The target is the ribosomal silencing factor RsfS from Chloroflexota.

Target sequence: METAEIARKIVNAALNKQASDILLLDLRDVCSFTDYFVICNGESERQLQAICDEVDNMLAKERISPRRQQGSISSGWVILDLGNIIVHIFAPQQREFYALEDMWDKGSTVVKIL

Starting minibinder: MTMDEVIEKVLDAIAKAGYDADKARPKLEILKYLMSAANGEKVKSYSWEIKDNIASLTVELESGKTTSPDIPLN

Every structure and binding outcome described here is a computer prediction, not a measurement.

## Candidate 1

Problem: What happens when the starting binder takes L34F in its second helix and K65V in its third strand?

Solution: Predicted binding is improved, and this becomes the baseline. Binder L34 rests against target F33, I86 and W104; phenylalanine keeps these and also reaches F37 and H88. Binder V65, like the lysine, only grazes the target. The ring may fill a hydrophobic hollow more fully, or valine may suit the strand, but neither edit can claim the gain alone.

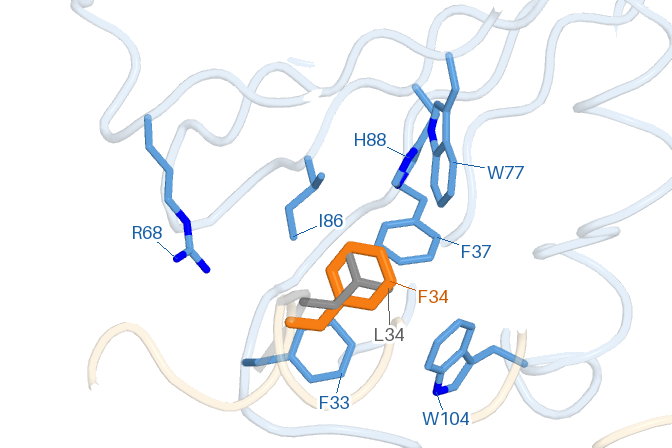
L34F near target F33, F37, I86, H88 and W104, with the old side chain gray, the new one orange and target residues blue. These views use one predicted model apiece and draw its polar contacts as dashes; a bond that most other predictions lack is treated as absent in the text.

## Candidate 2

Problem: How does the binder fare with V65R in the third strand?

Solution: Computed binding goes down, so valine stays. Arginine brushes target S32 and F33 just as valine does, but the backbone hydrogen bond from binder S68 to target V30 disappears. Perhaps the β-branched valine helps hold this strand in shape for pairing.

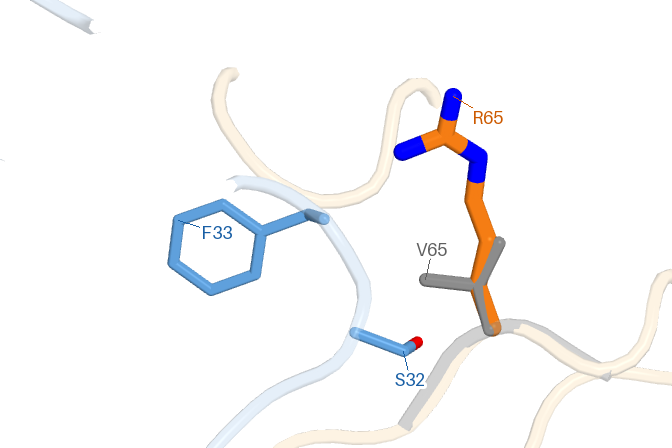
V65R beside target S32 and F33.

## Candidate 3

Problem: What do K27Y and L31W, a turn apart on the second helix, do together?

Solution: The pair is predicted to be severely damaging and is dropped. In the baseline, binder K27 lies against target F97 and M103, and binder L31 against target W104. The model cannot place the edited binder reliably. The rings may crowd a close-fitting surface, though either could be responsible.

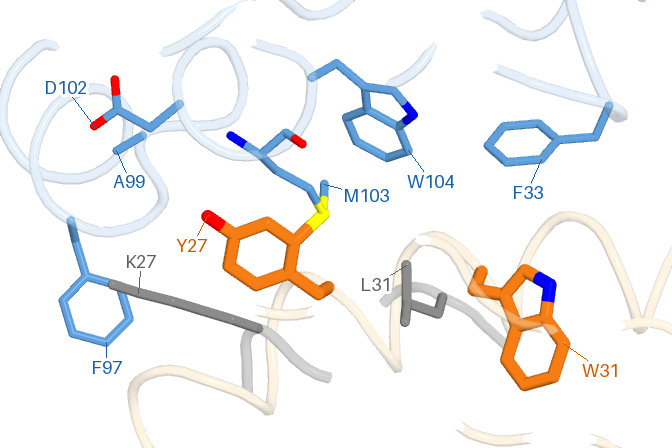
K27Y and L31W with target F97, M103 and W104.

## Candidate 4

Problem: What follows from P26A in the second helix plus S68I in the third strand?

Solution: This candidate is far less likely to bind, by the model, and the baseline stands. Binder P26 normally meets target F97, while binder S68 forms a backbone hydrogen bond with target V30. No dependable complex emerges, so we cannot tell whether losing the proline ring or enlarging the serine matters more.

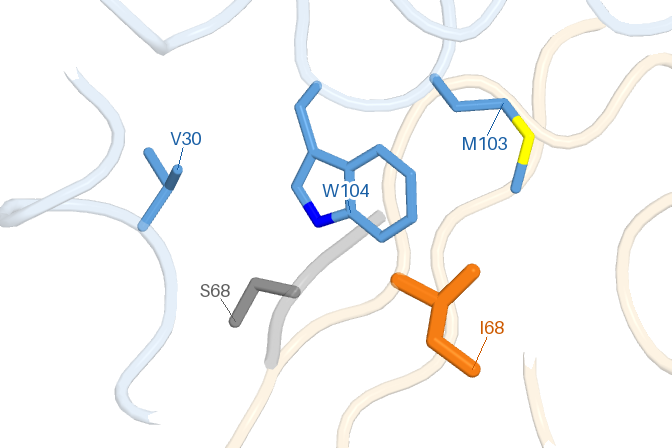
S68I, overlaid on the baseline's pose, near target V30, M103 and W104.

## Candidate 5

Problem: How does Y33R in the second helix combine with D70Y in the third strand?

Solution: Predicted binding is sharply reduced, and both edits are discarded. Binder Y33 hydrogen-bonds to target R68 and leans on Q70 and I79; binder D70 forms a salt bridge with target K106. The new arrangement is uncertain, but arginine would bring positive charge toward target R68, and tyrosine cannot make that salt bridge.

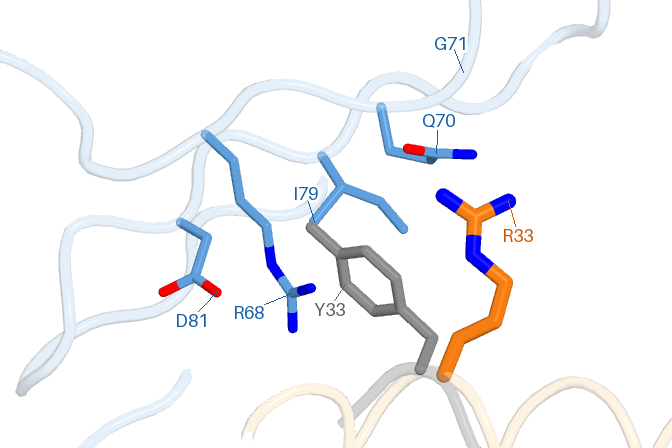
Y33R, overlaid on the baseline's pose, near target R68, Q70 and I79.

## Candidate 6

Problem: What is the effect of F34L in the second helix with P69W in the third strand?

Solution: The design is predicted to bind much worse and is set aside. Binder F34 and P69 both normally contact target W104, and P69 also meets M103. The edited binder finds no convincing position. Since leucine already fits at 34 in the starting design, the bulky tryptophan is the likelier culprit.

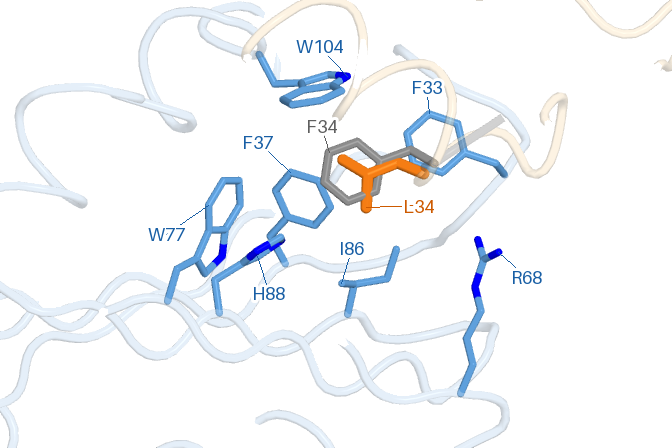
F34L among target F33, F37, I86, H88 and W104.

## Candidate 7

Problem: Where do Y33V in the helix and D70N in the strand leave the design?

Solution: Predicted binding is essentially unchanged, so the baseline is retained. Binder V33 loses tyrosine's side-chain contacts with target R68, Q70 and I79 but keeps the backbone hydrogen bond to R68. Binder N70 keeps its backbone bond to target M103 and gives up the K106 salt bridge. It also replaces a like-charge encounter with target D105 by a hydrogen bond, so gains and losses may cancel.

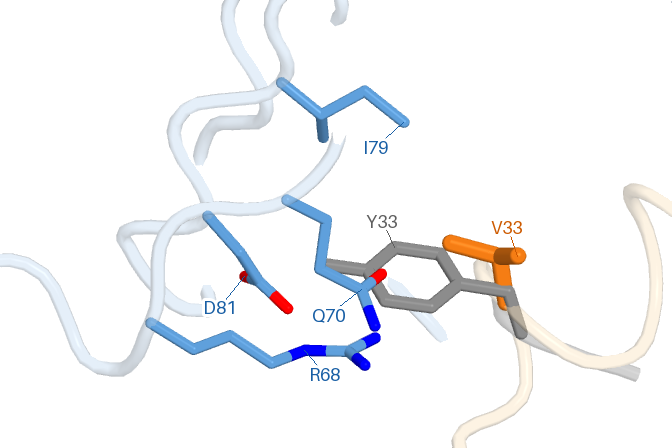
Y33V beside target R68, Q70 and I79.

## Candidate 8

Problem: What does S36G do in the loop after the second helix?

Solution: The edit is predicted to be tolerated, without a gain, and is not adopted. In the baseline, binder S36 only skims target R68, and glycine makes no consistent contact. This side chain seems to contribute little here.

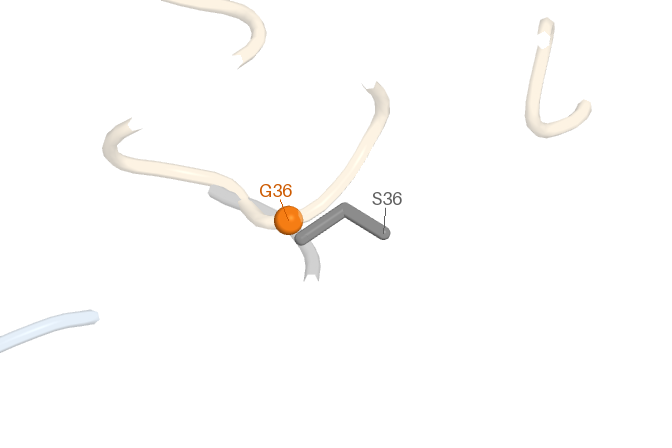
S36G, with no target residue near enough to draw.

## Candidate 9

Problem: How about S36P in that loop, together with D70F in the third strand?

Solution: Computed binding goes down steeply, and neither edit is kept. The model gives no trustworthy complex. Phenylalanine would put a nonpolar ring where binder D70 sits by the charged target residues D105 and K106. Proline could also distort the binder's loop, even though the serine has little contact to lose.

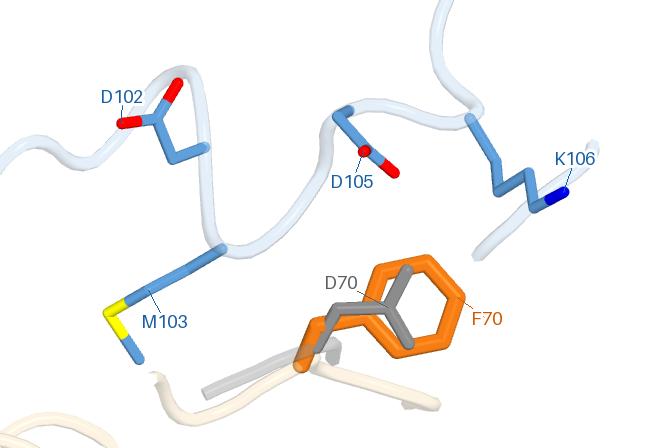
D70F near target M103, D105 and K106.

## Candidate 10

Problem: What results from I30Y in the second helix alongside S68I in the strand?

Solution: By the model, binding becomes much less likely, so the baseline holds. Binder I30 nestles among target W77, Y98 and M103, where tyrosine may be too large. The new binding mode is unresolved, however, and S68I also appears in candidate 4, so it could explain both losses.

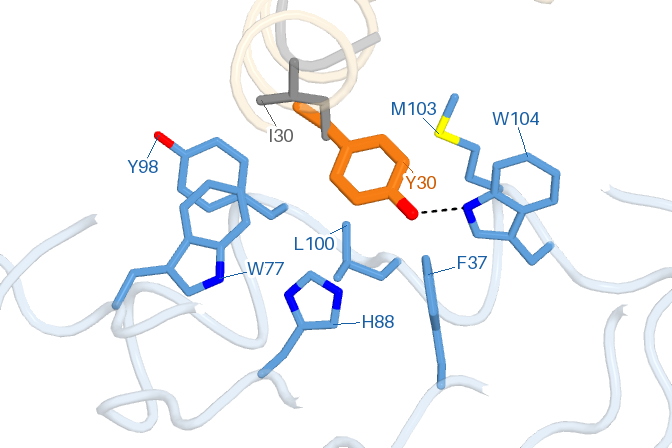
I30Y surrounded by target W77, Y98, M103 and W104.

## Candidate 11

Problem: How does the binder respond to L31V and Y33K, both on the second helix?

Solution: It is predicted to bind worse, and the edits are left behind. Binder V31 still touches target W104, though binder F34 no longer does. Binder K33 retains only target I79, losing Q70 and the hydrogen bonds to R68. Repulsion from that arginine is plausible, as is a poorer helix with valine at 31.

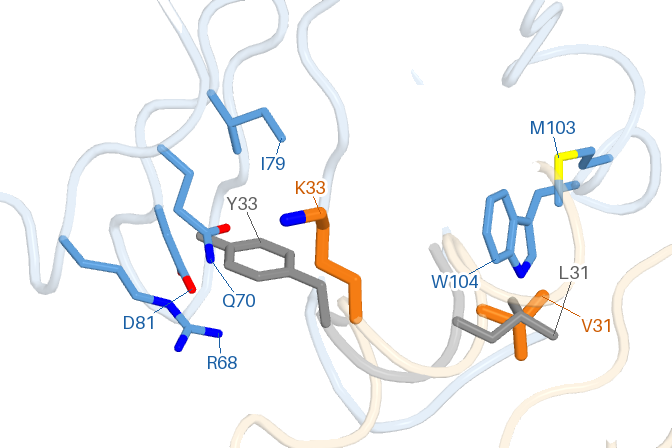
Y33K and L31V with target R68, Q70, I79 and W104.

## Candidate 12

Problem: What comes of K23Y and P26R, earlier in the same helix?

Solution: Predicted binding is greatly reduced, leaving the baseline in place. Binder Y23 grazes target F97 as lysine does, and binder R26 takes over proline's contact with that ring. The contacts do not explain the drop.

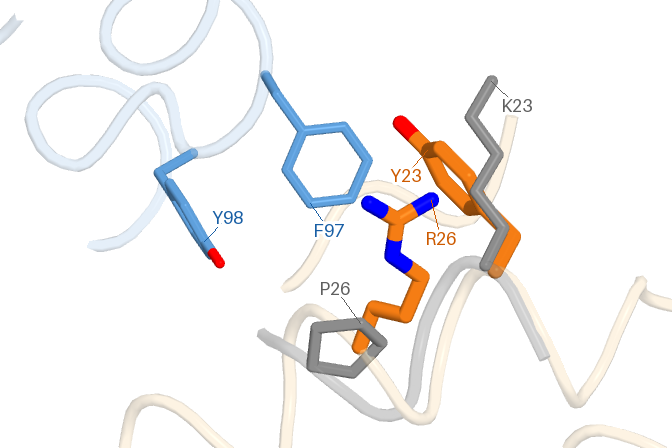
P26R and K23Y near target F97 and Y98.

## Candidate 13

Problem: What difference does V65L make in the third strand?

Solution: The edit is predicted to be damaging, and valine remains. Leucine presses more closely on target S32, where valine lightly touches S32 and F33. Extra contact apparently does not help. As with arginine, the loss may reflect valine's stronger preference for strands.

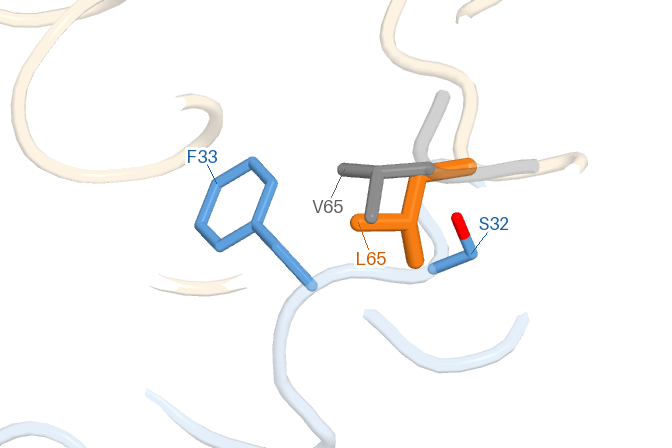
V65L beside target S32 and F33.

## Candidate 14

Problem: How does G64K, at the start of the third strand, play out?

Solution: Computed binding goes down heavily, so glycine stays. Binder G64 makes only glancing contact with target S32, yet with lysine the model cannot settle on a complex. The position may need glycine's small size or its freedom to adopt unusual backbone angles.

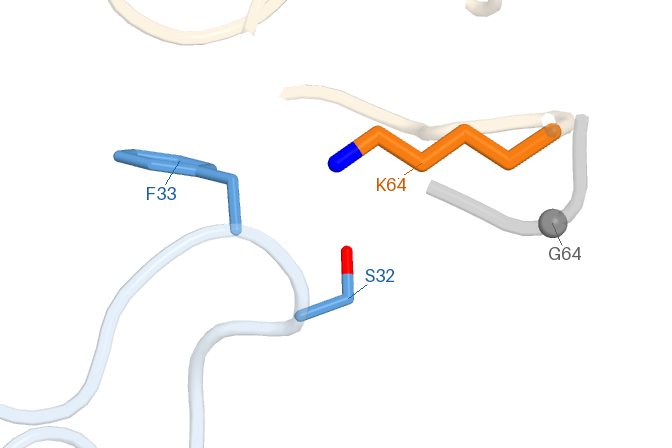
G64K near target S32 and F33.

## Candidate 15

Problem: What happens with P26T in the second helix and V65A in the third strand?

Solution: This version is predicted to bind far worse and is not carried forward. Binder T26 contacts target Y98 in place of F97, and binder K27 loses F97 too. Binder A65 skims only target S32. The helix may sit less well, or alanine may weaken the strand; the effects cannot be separated.

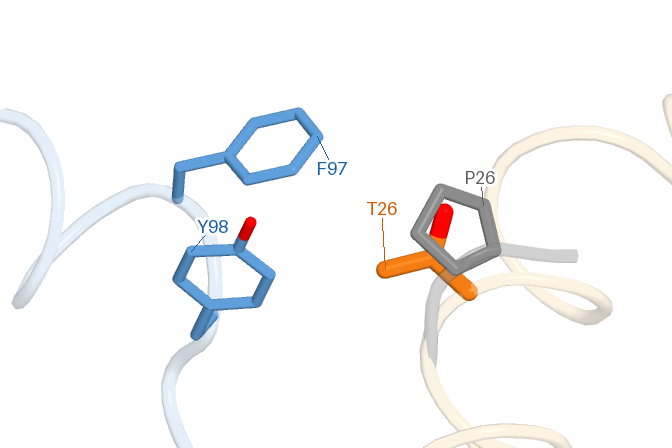
P26T next to target F97 and Y98.

## Candidate 16

Problem: What does P69V do in the third strand?

Solution: The edit is predicted to be strongly advantageous and gives a new baseline. Valine touches target M103 and W104, just as proline does, while binder D70 gains contact with target D105 and binder K27 shifts from target F97 to Y98. These small changes hardly explain the gain. Valine favors strands and restores the backbone NH that proline lacks, so it may steady the segment that pairs with the target.

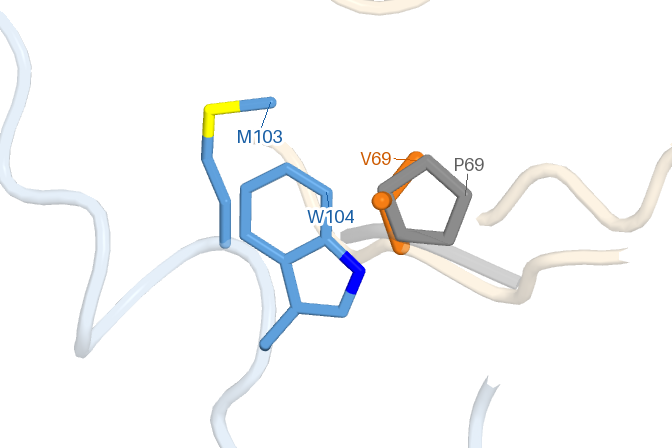
P69V against target M103 and W104.

## Candidate 17

Problem: With V69 in place, what do F34L in the helix and T66N in the strand do?

Solution: Computed binding goes up, and both edits are kept. Binder L34 meets the same target residues as the phenylalanine: F33, I86, H88 and W104. Binder N66 preserves threonine's hydrogen bonding with target S32. Nearby, binder P26, K27 and M35 pick up target Y98, F97 and F33, respectively, while binder I30 loses target M103. The helix may settle better, but neither edit is isolated. Leucine's fit here supports blaming P69W in candidate 6.

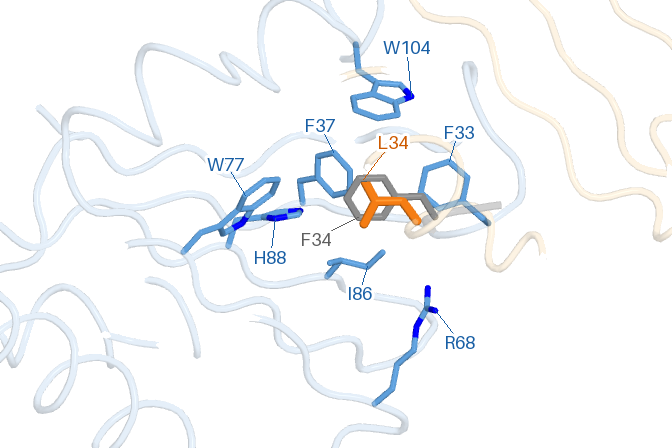
F34L among target F33, I86, H88 and W104.

## The resulting design

Candidate 17 is the best overall, with a confidently modelled interface and much better predicted binding than the start. It carries K65V, T66N and P69V, with position 34 back at leucine.

Final sequence: MTMDEVIEKVLDAIAKAGYDADKARPKLEILKYLMSAANGEKVKSYSWEIKDNIASLTVELESGVNTSVDIPLN

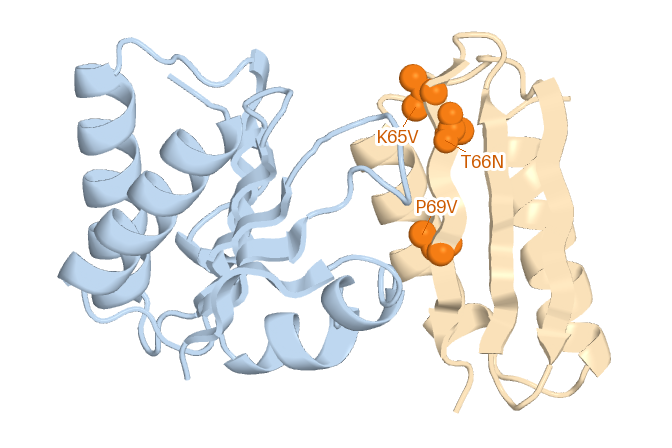
The final complex, with the target pale blue, the binder pale orange and side chains that differ from the start as orange spheres.

## What RsfS wants from a binder

The predictions favor a helix that covers the target's hydrophobic patch with moderately sized side chains. Binder P26 and K27 cover target F97 and Y98, I30 meets W77, and L31 meets W104. Binder position 34 accepts leucine or phenylalanine against target F33, I86 and W104. Binder Y33 lies by target R68, and valine is tolerated there alongside D70N.

They also favor a well-formed strand, with backbone hydrogen bonds from binder 66, 68 and 70 to target S32, V30 and M103, and binder T67 hydrogen-bonding to target W104. The preferred binder residues are glycine at 64, valine at 65 and 69, and small polar ones at 66, 68 and 70. P69V is the clearest single gain.

The model disfavors lysine at binder 64, and arginine or leucine at 65. Evidence from paired edits, which is less certain, argues against replacing binder P26 or using aromatic rings at 27, 30, 31, 69 or 70, positive charge at 33, or isoleucine at 68.